Q: The target is a Nudix hydrolase domain-containing protein from Candidatus Woesebacteria: MGEGKTKKPLKREFSAGGVVFKRVKVLWLIIKPTGTDRWQLPKGKIDEGESSEKTAVREVEEEGGIRAKVIQKIGSEQFFFFFEGNRILKTVLFYLMEYISGNPKNHDKEVSESIFLDFNEALDKLTFKNEKEILKKAKELFERPVPSESWHLPL

The starting design is a 91-residue minibinder: KELSPEKRKEFMEIVEEEIQLFKKSIQKNGLDDEDILNAALSVIGLIFKNILTKEGQEKIKKAIKKLHPDYQEQVKGMFEYLIEIKEELLQ

Backbone model:
């Protein structure tokens, strides 16, 4: 129990998501959760025993309706808020991901729309400041040269 | 019924700290609309100034109801948490 302090312990939540690009005409995946006016990147809570990379792949498939592979980590974001009397710090890990297969219309019921858009359209439609910044970072990473096989430089 | 001066000071220090953490979060991660964000920040300021009295708490509740739905839920959550802390200090 707490040491006589009035503040409640900080609860930590972890999520992972993906910024998915399609290579033929460079397009970026965004989704609209059912019952909202919001556009966002696909993401969700990391299940017990699941890696953040596997979570990103799974959430992209569930919410985005498509299969994609992880290219590299983009970064993380943190949110501080209150819910049901708890102080919550939520961390979301985002991965740059390349489309493999599937149709965005195959999204699950928690999403009402899943769509590939060009960068400027996706950027304009995204609702939250932090996800716009994540998309910008994703595009920057997408445009960098790939290191040669003789160099394994982690990112 | 009322907090002792020492517990009142402790409570208001908690209020100030939680407000600063929350403000930083919504300024960085909130809706991309400055007018809607600034309205939320203004109501958070009302919480700091008015949370100690029942009349002030009613003023806060009314102000929360006028916020954009996404901020309304978040600011209400913070307000309710802080009231719970106040009640624990009264015990």
């Amino acid at each position: 129990m707490g040491e006589g302090k009035t503040k409640k312990p900080l609860k930590r939540e972890f999520s992972a998501g993906g910024v998915v690009f399609k290579r033929v005409k460079v397009l970026w995946l965004i989704i609209k959760p059912t019952g909202t006016d919001r556009w966002q990147l696909p993401k969700g809570k990391i299940d017990e025993g699941e890696s953040s990379e596997k979570t990103a792949v799974r959430e992209v498939e569930e919410e985005g309706g498509i299969r994609a592979k992880v290219i590299q980590k983009i970064g993380s974001e943190q949110f501080f808020f209150f819910f049901e009397g708890n102080r919550i710090l939520k961390t979301v890990l985002f991965y740059l991901m390349e489309y493999i297969s599937g149709n965005p219309k195959n999204h699950d019921k928690e999403v009402s729309e899943s769509i590939f858009l060009d960068f400027n359209e996706a950027l304009d439609k995204l609702t939250f400041k932090n996800e716009k910044e994540i998309l910008k970072k994703a595009k920057e990473l997408f445009e960098r040269p790939v290191p040669s096989e003789s160099w394994h430089l982690p990112l | 019924k009322e907090l002792s001066p020492e517990k009142r000071k402790e409570f208001m220090e908690i209020v100030e700290e939680e407000i600063q953490l929350f403000k930083k979060s919504i300024q960085k991660n909130g809706l991309d609309d400055e007018d809607i964000l600034n309205a939320a920040l203004s109501v958070i300021g009302l919480i700091f100034k008015n949370i100690l009295t029942k009349e002030g708490q009613e003023k806060i509740k009314k102000a929360i109801k006028k916020l954009h739905p996404d901020y309304q839920e978040q600011v209400k959550g913070m307000f309710e948490y802080l009231i719970e802390i106040k009640e624990e200090l009264l015990q």

Where do they meet?

A: Binder helices 1 and 4 cover target strand residues Phe79, Phe80, Phe82 and Arg87, and a loop carrying Thr6, Lys7 and Lys8. The binder's loop after helix 1 meets target residues Thr127 to Lys132. All structures and binding effects here are computed, not measured.

Q: Say what E18Y+D32A+I44L+M78L does to the interaction.

A: It is predicted to loosen it greatly, leaving no reliable pose. The swaps remove charges that paired binder Glu18 with target Lys7 and Arg87, and binder Asp32 with target Lys132. That may matter, but four swaps share the result.

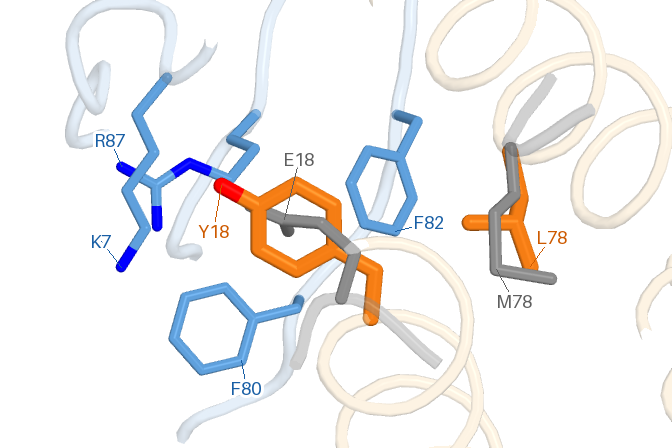
E18Y and M78L beside target Lys7, Phe80, Phe82 and Arg87, with old side chains gray, new ones orange and target residues blue. Only one of the repeated predictions is pictured each time, with dashes for its possible hydrogen bonds; the text follows the consensus of the predictions, so the two can differ.

Q: Briefly: E17D+S25N and binding?

A: Impaired, by prediction. In helix 1, Asn25 keeps serine's hydrogen bond to the target's Phe80 backbone, but Asp17 loses the salt bridge to target Lys7, probably being too short. Nearby binder packing also thins.

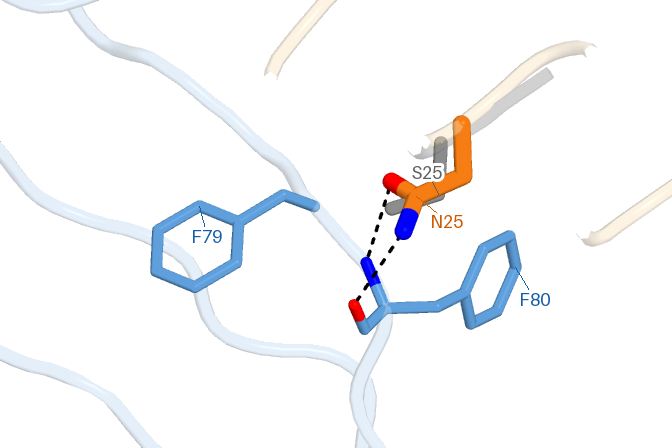
S25N beside target Phe79 and Phe80.

Q: Is L21A+S25T+D70E+E88D likely to hurt?

A: Yes, weaker binding is expected. Binder Ala21 still meets target Phe80, and binder Glu70 still pairs with target Arg38. Branched Thr25, however, loses the hydrogen bond to the target's Phe80 backbone, one plausible cost among several.

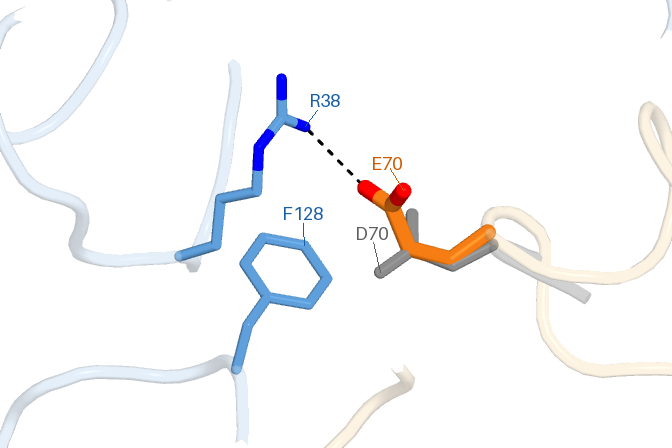
D70E with target Arg38 and Phe128.

Q: Is L21Y+F22L+Y81Q+E84D worth it?

A: No, binding is predicted to fall sharply, and the pose becomes uncertain. Binder Phe22 and Tyr81 both lay against target Phe82, so losing two rings may uncover that greasy surface. No single swap can be blamed.

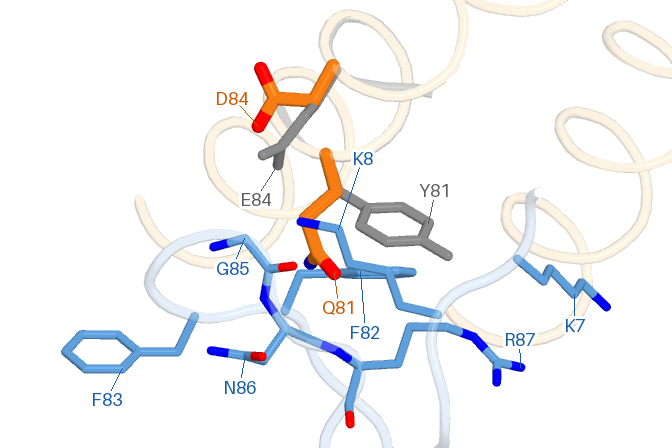
Y81Q and E84D laid onto the earlier pose, near target Lys8, Phe82 and Arg87.

Q: What happens to affinity with N29M?

A: Predicted affinity falls, with no dependable pose. Asn29, ending binder helix 1, hydrogen-bonded to the target's Gln78 backbone and nestled against its Phe79 and Asn130. Methionine lacks the amide, which suggests this spot needs a polar partner.

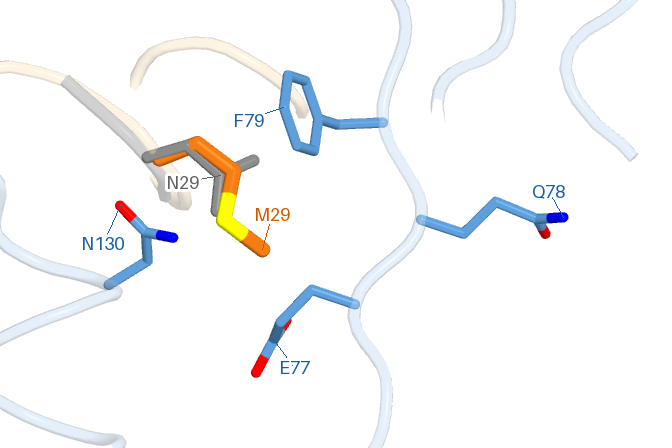
N29M among target Gln78, Phe79 and Asn130.

Q: Say what E18D+L21S+E34L+Y81E does to the interaction.

A: It loosens it severely in the model, and no clear pose emerges. Binder Leu21 and Tyr81 give up hydrophobic cover of target Phe80 and Phe82, while binder Glu34 loses the charge that paired with target Lys129. Any of the swaps could contribute.

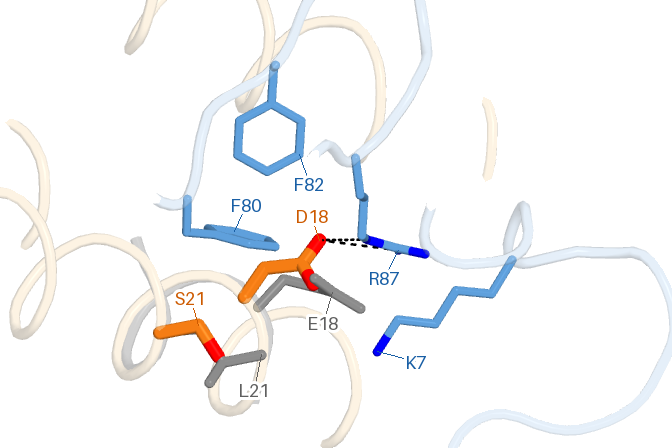
E18D and L21S near target Lys7, Phe80, Phe82 and Arg87.

Q: Briefly: S4T+D70F and binding?

A: The prediction improves, and this pair becomes the baseline. In binder helix 4, position 70 trades a salt bridge with target Arg38 for packing against target Phe128. Burying aromatic surface is the likelier cause, since binder position 4 makes no steady contact either way.

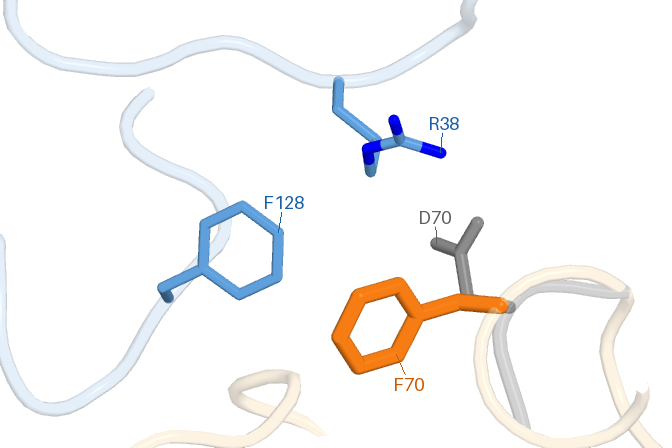
D70F with target Arg38 and Phe128.

Q: Is E18Y+Y81F likely to hurt?

A: Yes, the predicted loss is large. Both new rings lie against target Phe82 and Arg87. But binder Tyr18 replaces salt bridges to target Lys7 and Arg87 with a hydrogen bond to the arginine, and binder Phe81 lacks the hydroxyl that bonded to the target's Lys8 backbone. Packing apparently cannot replace those polar links.

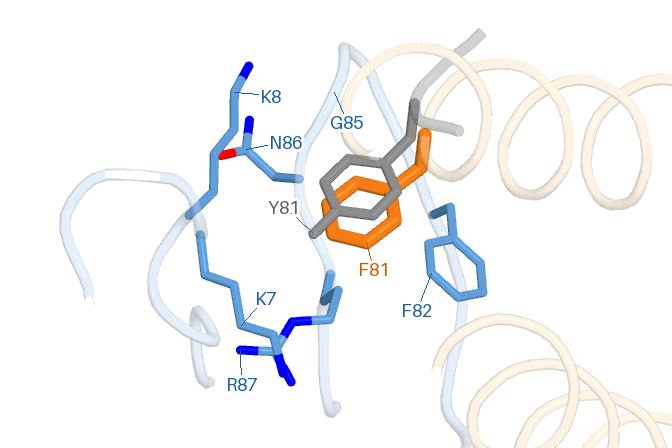
Y81F near target Lys8, Phe82, Gly85 and Arg87.

Q: Would L21V+E34F be worthwhile?

A: No, computed binding drops steeply and the pose is unresolved. Valine has less reach than binder Leu21 toward target Phe80, and phenylalanine cannot replace binder Glu34's salt bridge to target Lys129. This step does not separate them.

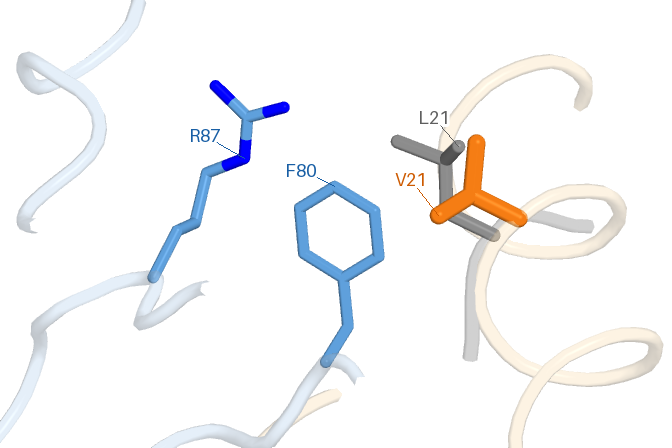
L21V beside target Phe80 and Arg87.

Q: What happens to affinity with Q74K?

A: Predicted affinity rises, so Lys74 joins the baseline. In helix 4, glutamine only grazed target Phe81, whereas lysine lies against both Phe79 and Phe81, probably using its long carbon chain. Binder Ile26 and Phe70 also gain contact with target Phe79.

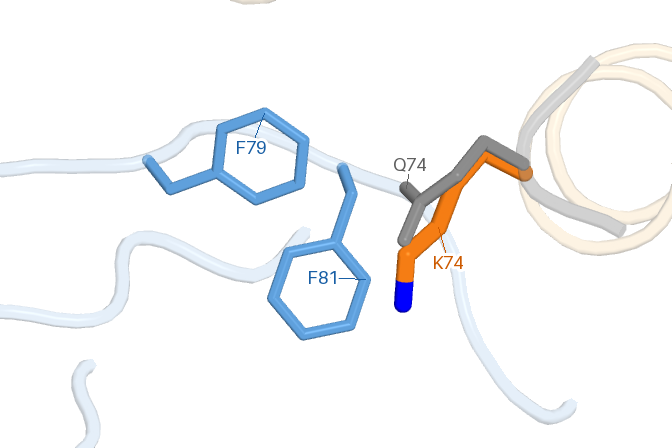
Q74K beside target Phe79 and Phe81.

Q: Say what I85A does to the interaction.

A: It is predicted to loosen it markedly. Ile85 in binder helix 4 rested on target Thr6, which alanine hardly reaches, and binder Tyr81 loses contact with target Gly85. Bulk here seems to help seat the target's loop.

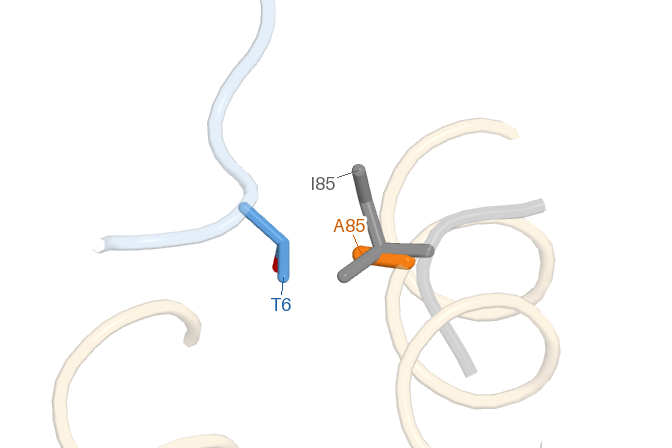
I85A beside target Thr6.

Q: Briefly: Q27E+D32A and binding?

A: No real effect is predicted, and the baseline stays. Binder positions 27 and 32 keep their backbone hydrogen bonds to target Lys129 and Thr127. Ala32 loses the salt bridge to target Lys132, which appears dispensable in this combination.

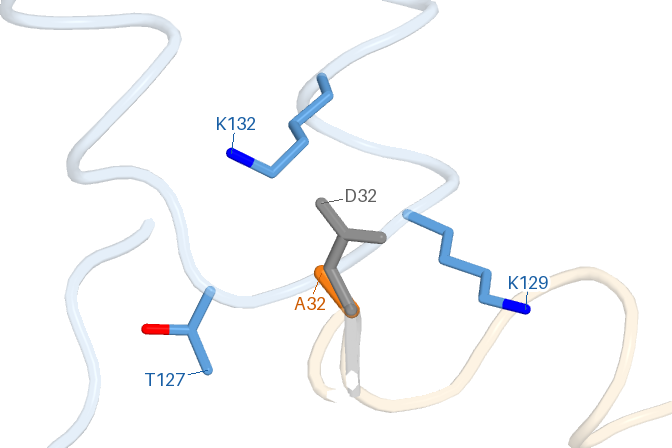
D32A with target Thr127, Lys129 and Lys132.

Q: Is E10Y+E17G likely to hurt?

A: Yes, badly, according to the model. Binder Tyr10 gains packing and a hydrogen bond to the backbone of target Glu3, but binder Gly17 loses the salt bridge to target Lys7. Glycine may also destabilize helix 1.

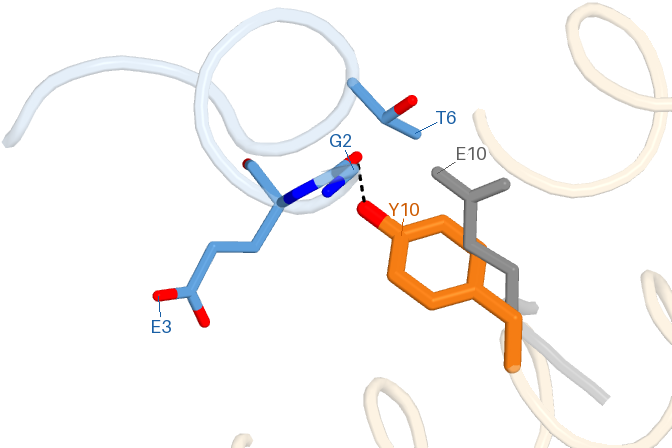
E10Y near target Gly2, Glu3 and Thr6.

Q: Is F22L+F70D+K74Q+M78L worth it?

A: No, binding is predicted to fall. Reverting binder positions 70 and 74 removes their packing on target Phe79, Phe81 and Phe128, though the Arg38 salt bridge returns. Binder Phe22 spanned target Phe80 to Phe82, while leucine only brushes Phe80. Lost cover of these rings is a plausible explanation.

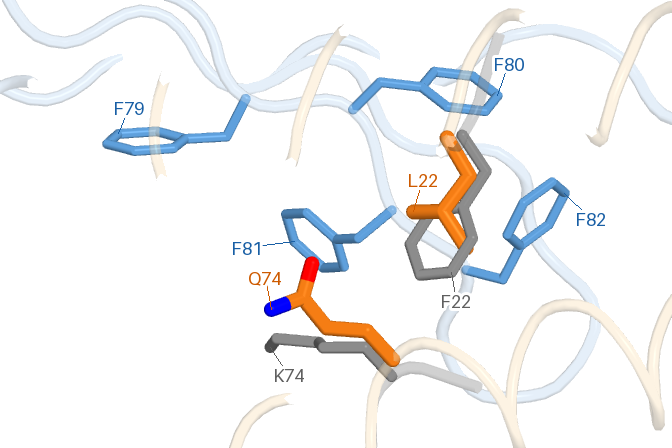
F22L and K74Q along target Phe79, Phe80, Phe81 and Phe82.

Q: What happens to affinity with E84Q?

A: Predicted affinity holds steady, and the baseline keeps Glu84. The helix 4 salt bridge to target Lys8 disappears, while binder Glu17 gains one with target Lys5. The lost pair is either minor or compensated.

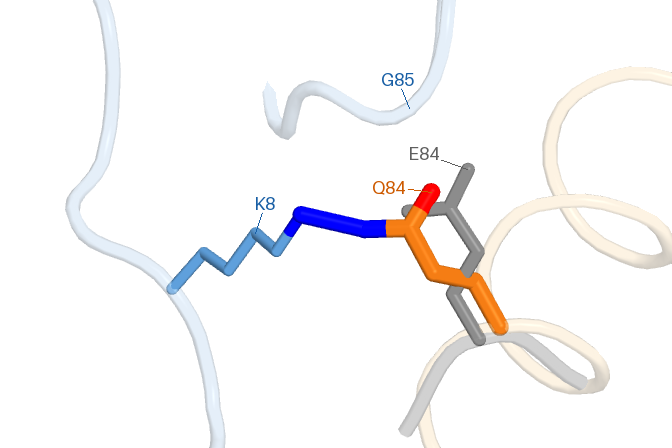
E84Q near target Lys8 and Gly85.

Q: Say what L21F+I26L+K74E+Y81H does to the interaction.

A: The model has it loosening greatly, without a trustworthy pose. All four binder positions touched the target's run of phenylalanines, and histidine is unlikely to reproduce binder Tyr81's reach to the target's Lys8 backbone. Individual effects remain unknown.

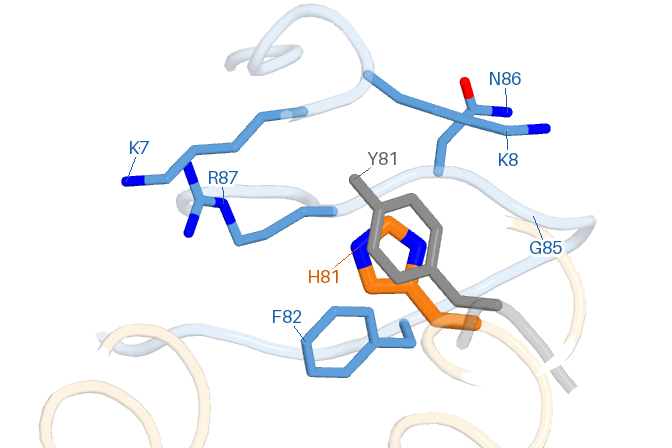
Y81H near target Lys8, Phe82, Gly85 and Arg87.

Q: Briefly: Q20E+I26L+L37E+M78L and binding?

A: Improved in the prediction, so all four enter the baseline. Glu37 in binder helix 2 takes over the salt bridge to target Lys129 from binder Glu34. Binder Leu26 and Leu78 maintain packing on target Phe79 and Phe82, and binder Glu20 has no steady contact. A better-placed acid may help, but no swap is isolated.

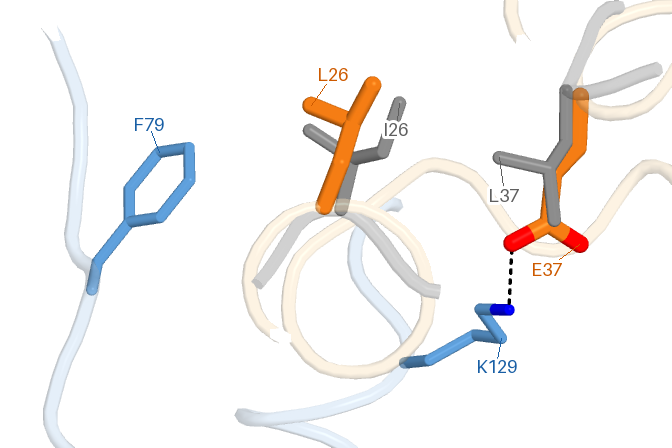
I26L and L37E with target Phe79 and Lys129.

Q: Is E18L likely to hurt?

A: Yes, a large loss is predicted, with no convincing pose. Binder Glu18 lay against target Lys7, Phe82 and Arg87, forming a salt bridge with the arginine. Leucine offers packing but no charge. Variants containing Tyr18 or Asp18 also fared poorly, suggesting that both charge and reach matter.

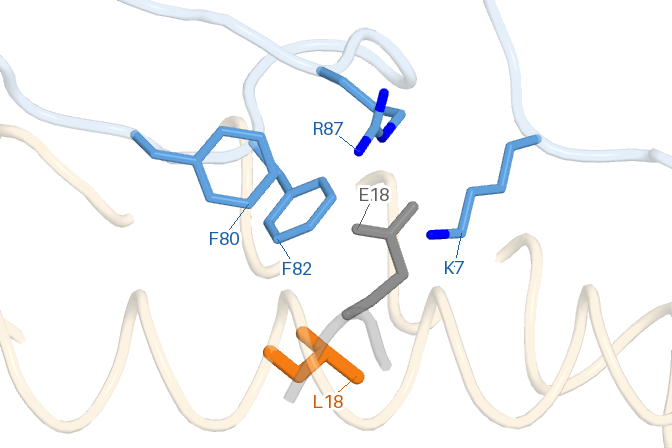
E18L laid onto the earlier pose, near target Lys7, Phe80, Phe82 and Arg87.

Q: Which design comes out best?

A: The one carrying S4T+Q20E+I26L+L37E+D70F+Q74K+M78L, predicted to bind far better than the start, with a confidently modelled interface: KELTPEKRKEFMEIVEEEIELFKKSLQKNGLDDEDIENAALSVIGLIFKNILTKEGQEKIKKAIKKLHPFYQEKVKGLFEYLIEIKEELLQ

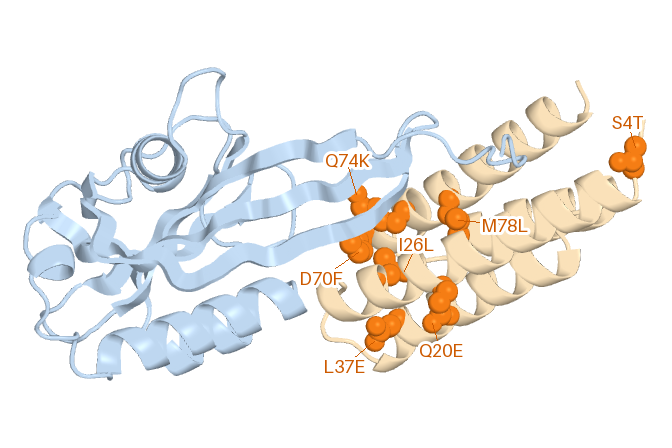
The final complex, with the target pale blue, the binder pale orange and changed side chains as orange spheres.

Q: What does this target want from a binder?

A: The predictions favor broad cover of the target's Phe79 to Phe82 and Phe128. On the binder, that means phenylalanine at 70 and lysine at 74, alongside Leu21, Phe22 and leucines at 26 and 78, with bulky Ile85 against target Thr6.

Around that patch, they favor well-placed polar groups: binder Glu18 facing target Arg87, and binder Asn29 bonding to the target's backbone. Evidence from combined swaps also supports binder Ser25 and Tyr81 as backbone partners, and binder Glu17 and Glu37 opposite target Lys7 and Lys129.

The predictions argue against hydrophobic replacements at binder positions 18 and 29, shrinking Ile85, and probably shortening the helix 1 glutamates at 17 and 18. The charges at binder positions 32 and 84 appear easier to spare.